Editing a nanobody against a SufE family protein

The starting design is a nanobody that sits against a largely helical patch of a SufE family protein from Sessilibacter corallicola. Every structure and outcome here is computed, and no affinity has been measured.

Target sequence: MKAESQFFDMSAVDINQLHQAKGWQQKYKLLLRWGKLIQPDCAIRIDDFKLNACEANTWVKCTKLLENSDPILTIRFDSESSVVKGLGILILYHCHEKSFEAVRDFDLDGLMTDLQLTSHLSPSRVNGFLSLWTAVKSFCKHH

Starting nanobody, numbered sequentially rather than by an antibody scheme: EVQLVESGGGLVQAGGSLRLSCVASGIGANIDNMAWYRQPPGNERDWVATIFDGFTDYADSVKGRFTVSRDNAKNTLYLQMNSLEPEDTATYYCWDYDREIWGQGTLVTVSS

Backbone model:
């Protein structure tokens, strides 16, 4: 796992702070701070991992690990957009190193609606972020 | 090592206009994700406007009067302030979300 996984120290991420934040700019202050946890990953910056629907260059590599016969998802993720990295923290927090069942049960659309985050972004950033989620779901469906 | 420097503040009569600038300098400087805040005399720093990736939003008190914009070639963030009111008197700061740094501030005084 460690040899292929991008390390993410998620201990600084507290999703409850987003729910309690006053106003959208405080929510994005937190997300952009947490997005700094996503360090450049030059090994995945190749066309095979590039998300074509994302205007900002964004890459994702999903890998399945089998631990005690349960499939576990690992994610390597990089983007040239700090906003896409910040939003990507929501996916990493709930999906990285989680069982495929937990990933399938995660309701990203519900979370984004509850946080009201998409109304303050360009459509291209929303679509880029959602293309990341689509790639993760597709991987778990077909593997 | 990135620094933000605001300028363009001054004394203006109510109803007037000013344009503030915030220049980002230093290795790796950019103005991708920025905000304007203001601190009225004796008060806390209040949010004014934010610009992300071509998207903008404003505090209710300034909507329709203030416009945030940027010139990426010059690493400069702007705040165009029209129809100024005495309540707009404050020190104005730019904030960089990515680097979590403030500028030094520029004073705007609106006289009645």
């Amino acid at each position: 796992m460690k040899a292929e996984s991008q390390f993410f120290d998620m201990s600084a991420v507290d999703i409850n702070q987003l729910h309690q934040a006053k106003g959208w700019q405080q929510k994005y202050k937190l997300l952009l701070r947490w997005g700094k946890l996503i360090q450049p990953d030059c090994a995945i910056r190749i066309d095979d991992f590039k998300l074509n629907a994302c205007e900002a260059n964004t890459w994702v590599k999903c890998t399945k690990l089998l631990e005690n016969s349960d499939p576990i998802l690992t994610i390597r993720f990089d983007s040239e957009s700090s906003v896409v990295k910040g939003l990507g923290i929501l996916i990493l927090y709930h999906c990285h190193e989680k069982s495929f069942e937990a990933v399938r049960d995660f309701d990203l659309d519900g979370l984004m609606t509850d946080l009201q985050l998409t109304s303050h972004l360009s459509p291209s950033r929303v679509n880029g972020f959602l293309s990341l989620w689509t790639a993760v779901k597709s991987f778990c469906k077909h593997h | 090592e990135v620094q933000l420097v605001e300028s363009g503040g001054g004394l203006v009569q109510a109803g007037g206009s000013l344009r503030l600038s915030c220049v980002a300098s230093g290795i790796g400087a950019n103005i991708d994700n920025m905000a304007w805040y203001r601190q009225p005399p004796g008060n806390e720093r209040d949010w004014v406007a934010t610009i992300f990736d071509g998207f903008t939003d404003y505090a209710d008190s300034v909507k329709g009067r203030f416009t945030v914009s940027r010139d990426n070639a010059k690493n400069t963030l702007y705040l165009q302030m029209n129809s100024l009111e005495p309540e707009d008197t404050a020190t104005y700061y730019c904030w960089d979300y990515d680097r979590e740094i403030w500028g030094q501030g520029t004073l705007v005084t609106v006289s009645s």

The nanobody's CDR2 covers the target's Trp24, Tyr28 and Leu32 and reaches a loop containing His120 and Leu121, with a salt bridge to nearby Arg125. CDR3 lies along the target's Lys29, Leu32, Arg33 and Lys36. Asn33 in CDR1 hydrogen-bonds to the target's Ser82, and framework Trp47 rests on the target's Gln25. Each design is built from, and compared with, the best so far, called the working design.

The first design makes the CDR2 edit D53S, and predicted binding is reduced. Asp53 lies against the target's Arg125 and forms a salt bridge with it. Serine is shorter and uncharged, so losing that pairing is a plausible cause, although the variant has no reliable pose to inspect. Asp53 stays.

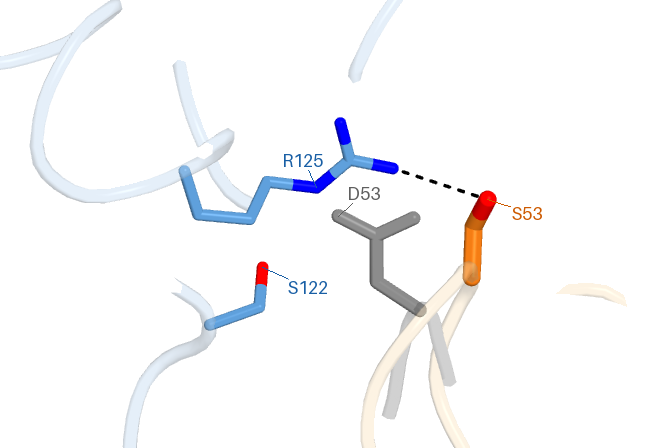
D53S beside the target's Ser122 and Arg125, with the old side chain in gray, the new one in orange and target residues in blue. The close-ups each come from a single predicted structure, whose polar contacts are dashed; only those that persist from model to model count as bonds in the text.

With F55L, also in CDR2, the nanobody is predicted to bind more tightly. Leucine keeps the phenylalanine's contacts with the target's His120 and Leu121. Nearby, Phe52 now reaches the target's Val83, and Asp53 gains contact with Leu121 and a hydrogen bond to the backbone of Ser122, though the nanobody's Tyr97 loses touch with Leu32. The smaller hydrophobic side chain may let CDR2 settle closer to the target loop. This becomes the working design.

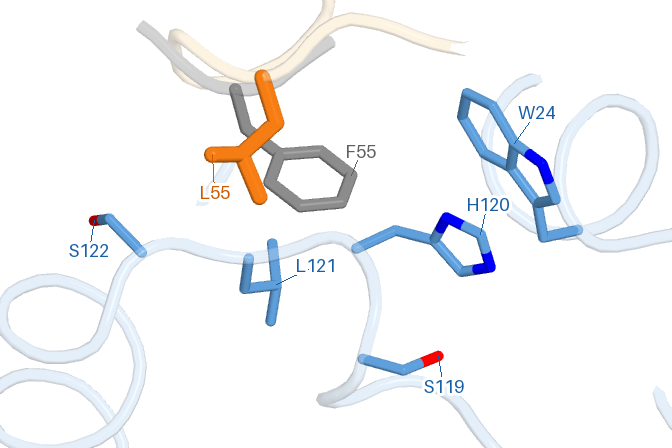
F55L with the target's His120, Leu121 and Ser122.

F52L, a little earlier in CDR2, leaves predicted binding essentially unchanged. Phe52 touches the target's Trp24, Tyr28, Leu32 and Val83. Leucine keeps all but Leu32, which the nanobody's Tyr97 picks up again. This hydrophobic patch apparently does not require an aromatic partner at 52. The working design keeps Phe52.

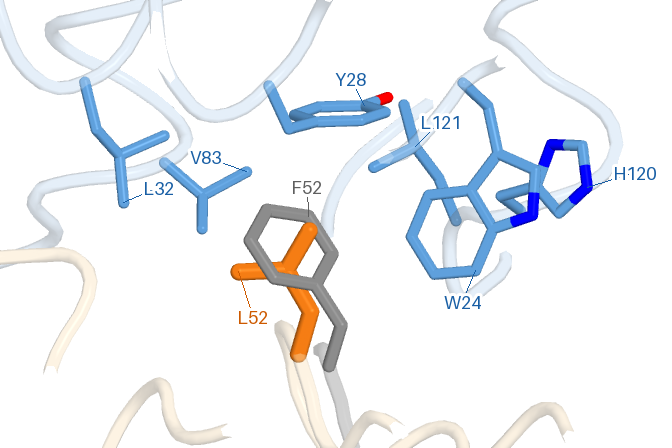
F52L among the target's Trp24, Tyr28, Leu32 and Val83.

The next design pairs D57G in CDR2 with E100D in CDR3, and predicted binding is sharply reduced. In the working design, Asp57 only grazes the target's Trp24 and His120, while Glu100 forms salt bridges with Arg33 and Lys36. One edit removes a side chain and the other shortens one. No dependable pose emerges, and this design cannot separate their effects. Neither is kept.

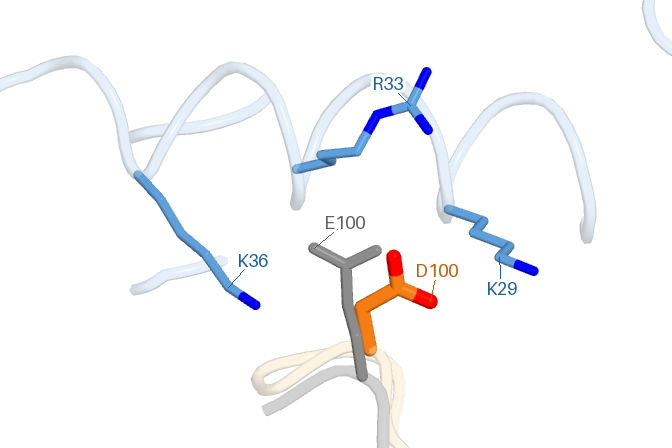
E100D with the target's Lys29, Arg33 and Lys36.

D53E lengthens the acidic side chain in CDR2, and the design is predicted to bind more weakly. Glu53 keeps the salt bridge to the target's Arg125 and touches Val83 and Leu121, but lacks the aspartate's hydrogen bond to the Ser122 backbone. The backbone of the nanobody's Asp98 also loses its hydrogen bond to Lys36. In these surroundings, the same charge seems not to compensate for the altered geometry. The edit is set aside.

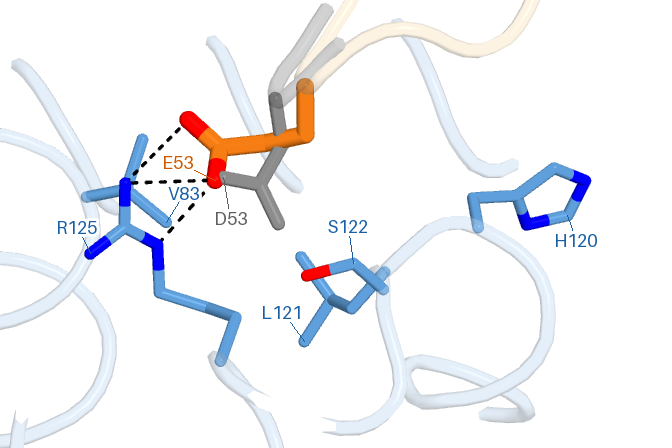
D53E with the target's Val83, Leu121, Ser122 and Arg125.

After E100Y in CDR3, predicted binding is greatly reduced. A bulky neutral ring cannot reproduce the glutamate's salt bridges to the target's Arg33 and Lys36. The model cannot place this variant with confidence, so either lost charge or added bulk could be responsible. Glu100 stays.

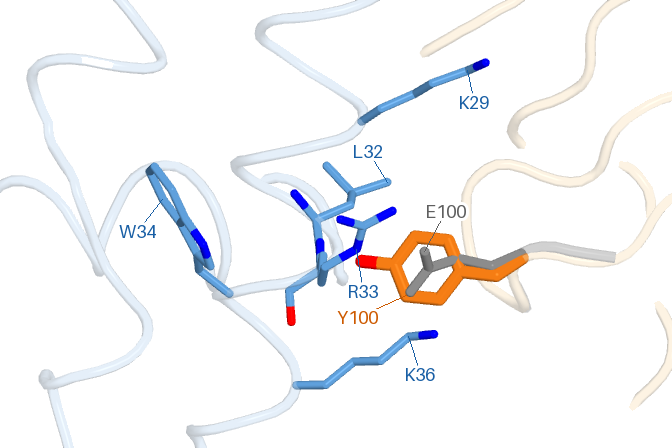
E100Y laid onto the earlier design's pose, near the target's Lys29, Arg33 and Lys36.

D53A gives a nanobody predicted to bind far more weakly, with no trustworthy pose. Alanine offers neither the aspartate's charge for the target's Arg125 nor its side-chain hydrogen bond to the Ser122 backbone. Together with the serine result, this suggests that position 53 needs an acid, and the edit is dropped.

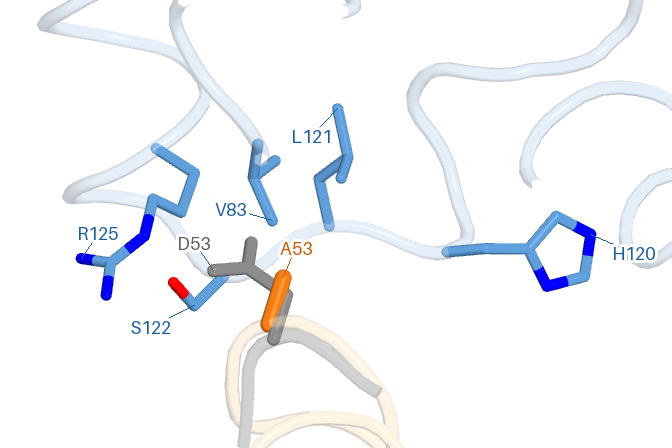
D53A near the target's Leu121, Ser122 and Arg125.

With D57G alone, predicted binding is again strongly reduced, and the pose is uncertain. Asp57's faint contacts with the target's Trp24 and His120 do not explain so large an effect. Glycine may make the end of CDR2 too flexible, or the lost charge may matter. This edit could by itself account for the earlier result with E100D. Asp57 is retained.

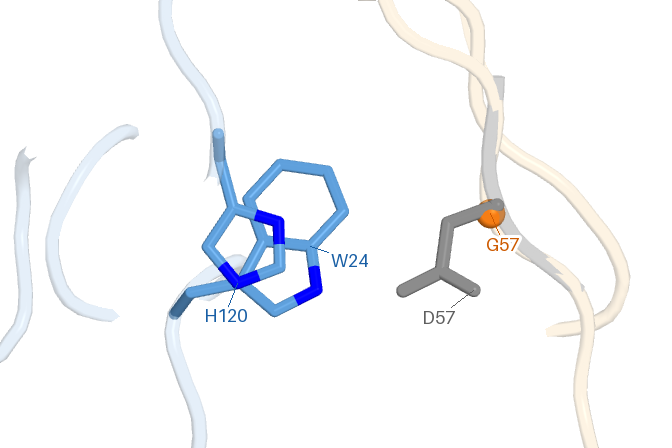
D57G laid onto the earlier design's pose, beside the target's Trp24 and His120.

Combining F52L and D53E, the next design is predicted to bind more tightly. Leu52 touches only the target's Tyr28, while the nanobody's Asn33 and Tyr97 take up contact with Leu32, and Trp47 with Trp24. Glu53 keeps the Arg125 salt bridge but leaves Leu121 and Ser122, instead hydrogen-bonding to the target's Ser81 and the backbone of Ser82 and Val83. Neither edit helps alone, so the gain belongs to the pair. Perhaps the smaller leucine lets the longer acid reach these hydrogen-bond donors. Both edits enter the working design.

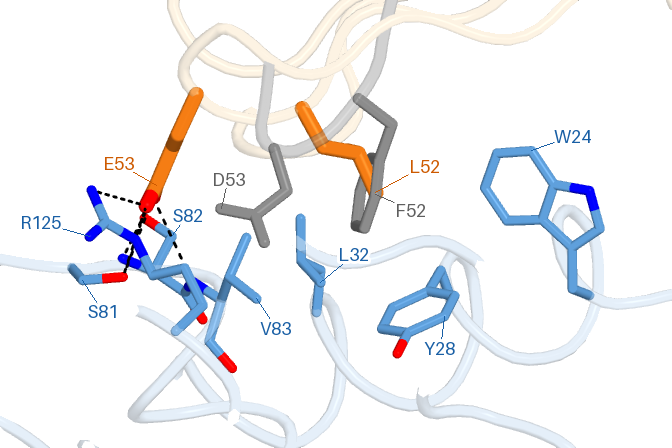
F52L and D53E with the target's Tyr28, Ser81, Ser82, Val83 and Arg125.

For W95D, at the base of CDR3, predicted binding is reduced. Trp95 rests against the target's Lys29, and aspartate replaces that packing with a salt bridge. Elsewhere, Leu55 loses contact with the target's His120, Asp98 its hydrogen bond to Ser82, and Glu100 its salt bridge to Lys36, while the nanobody's Arg99 comes close to that like-charged lysine. The new charge pair seems a poor trade for a broad ring that may also support CDR3. Trp95 stays.

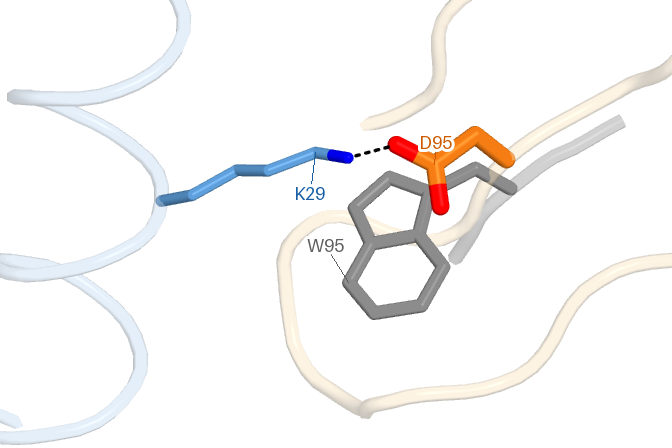
W95D beside the target's Lys29.

Two CDR3 edits, Y97N and D98Q, come together next, and the design is predicted to bind much more weakly. Tyr97 lies on the target's Lys29 and Leu32, and Asp98 hydrogen-bonds to Ser82 and, through its backbone, to Lys36. The edits remove an aromatic surface and a negative charge. The variant has no convincing pose, and either edit could be responsible. Both are discarded.

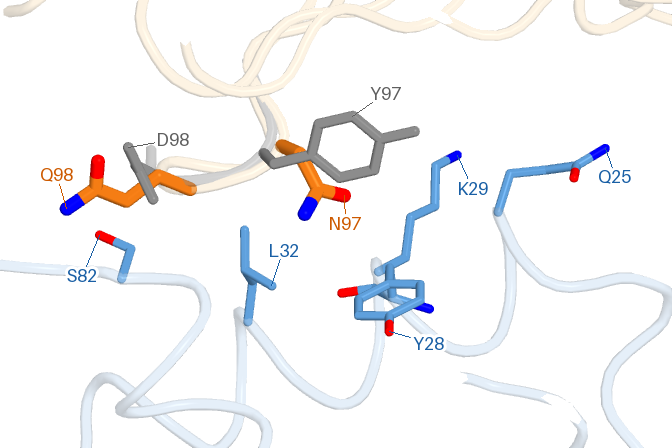
Y97N and D98Q laid onto the earlier design's pose, with the target's Lys29, Leu32 and Ser82.

When T50I in CDR2 accompanies E100D, predicted binding is heavily reduced. Thr50 sits against the target's Trp24, where the larger isoleucine might crowd the ring. Aspartate at 100 has less reach toward the target's Arg33 and Lys36. Without a reliable pose, this design supports neither explanation over the other, and the working design stands.

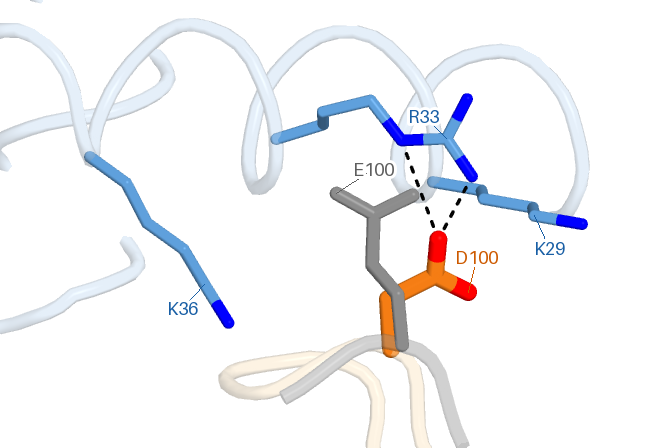
E100D shown against the target's Lys29, Arg33 and Lys36.

E100A is predicted to bind far more weakly and cannot be placed confidently. It removes the salt bridges to the target's Arg33 and Lys36 without adding bulk. Small and large neutral residues both fare badly here, which points to the negative charge as the important feature. The edit is not kept.

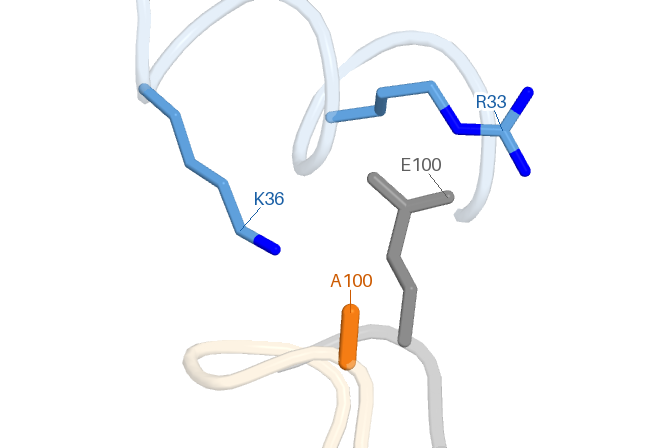
E100A near the target's Arg33 and Lys36.

With Y97L in CDR3, predicted binding is markedly reduced. Leucine still touches the target's Leu32 but loses the tyrosine's contact with Lys29, and the nanobody's Glu100 no longer packs against Arg33. A flat ring probably covers the lysine's hydrocarbon stem in a way the shorter, branched leucine cannot. Tyr97 stays.

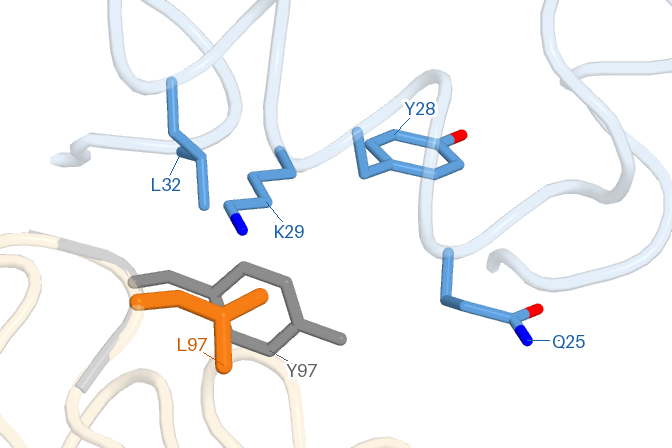
Y97L with the target's Gln25, Tyr28, Lys29 and Leu32.

Y97I likewise yields a design predicted to bind much more weakly, this time without a credible pose. Like leucine, isoleucine is hydrophobic but lacks the ring that spans the target's Lys29 and Leu32, and also the hydroxyl. Hydrophobicity alone appears insufficient, and tyrosine is retained.

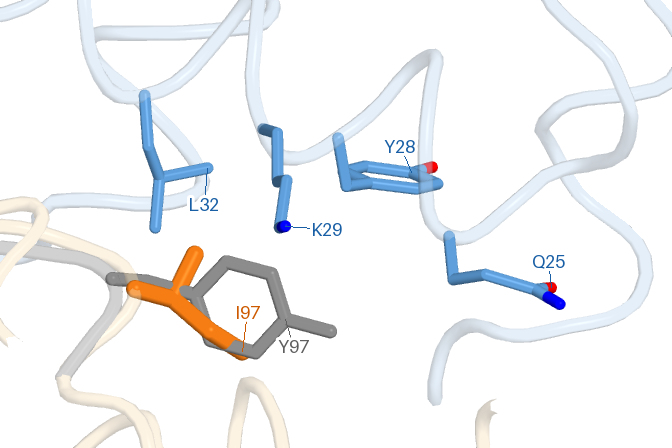
Y97I laid onto the earlier design's pose, with the target's Gln25, Tyr28, Lys29 and Leu32.

E100D is now made alone, and predicted binding is improved. The shorter acid leaves the target's Arg33 and Lys36 and forms a salt bridge with Lys29. The nanobody's Asn33 and Glu53 gain hydrogen bonds to Ser82, and Tyr97 reaches Gln25. Glu53 loses its bond to the Val83 backbone, and Leu55 moves off His120 and Leu121. The charge seems to remain useful with a different partner. This result also casts suspicion on T50I in the earlier pair, though that edit is never tested alone. E100D is kept.

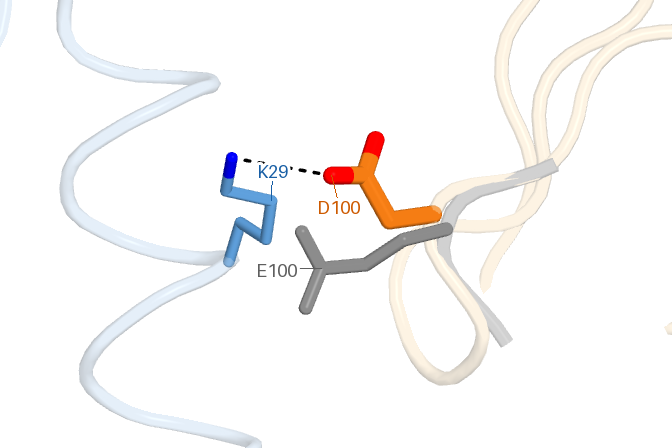
E100D beside the target's Lys29, with the old binder laid onto the new pose.

This design, carrying F52L, D53E, F55L and E100D, is the best overall. It has a confidently modelled interface and is predicted to bind far more tightly than the start.

Final sequence: EVQLVESGGGLVQAGGSLRLSCVASGIGANIDNMAWYRQPPGNERDWVATILEGLTDYADSVKGRFTVSRDNAKNTLYLQMNSLEPEDTATYYCWDYDRDIWGQGTLVTVSS

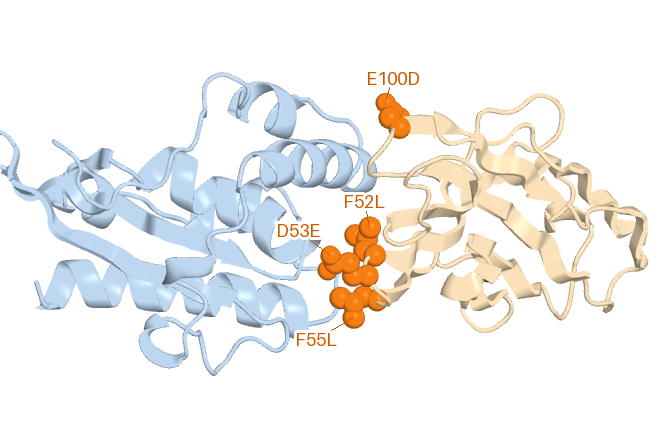
The whole final complex, with the target in pale blue, the nanobody in pale orange and side chains that differ from the start as orange spheres.

Against this target, the predictions favor acids at nanobody positions 53 and 100 flanking a hydrophobic centre. Glu53, when paired with Leu52, meets the target's Arg125, Ser81 and Ser82, and Asp100 pairs with Lys29. Trp95 and Tyr97 supply rings against that same lysine, with Tyr97 also covering the target's Gln25, Tyr28 and Leu32. Leucine suits position 52, against the target's Tyr28, and position 55, finally against Ser122 and Arg125. The nanobody's Trp47 and Thr50 cover Trp24, while Asn33 and the Asp98 backbone hydrogen-bond to Ser82 and Lys36, respectively.

The predictions disfavor neutral residues at 53 or 100, aliphatic replacements for Tyr97, aspartate at 95, and glycine at 57, despite Asp57's scant contact. They also favor judging neighbours together, since glutamate at 53 helps beside Leu52 and hurts beside Phe52.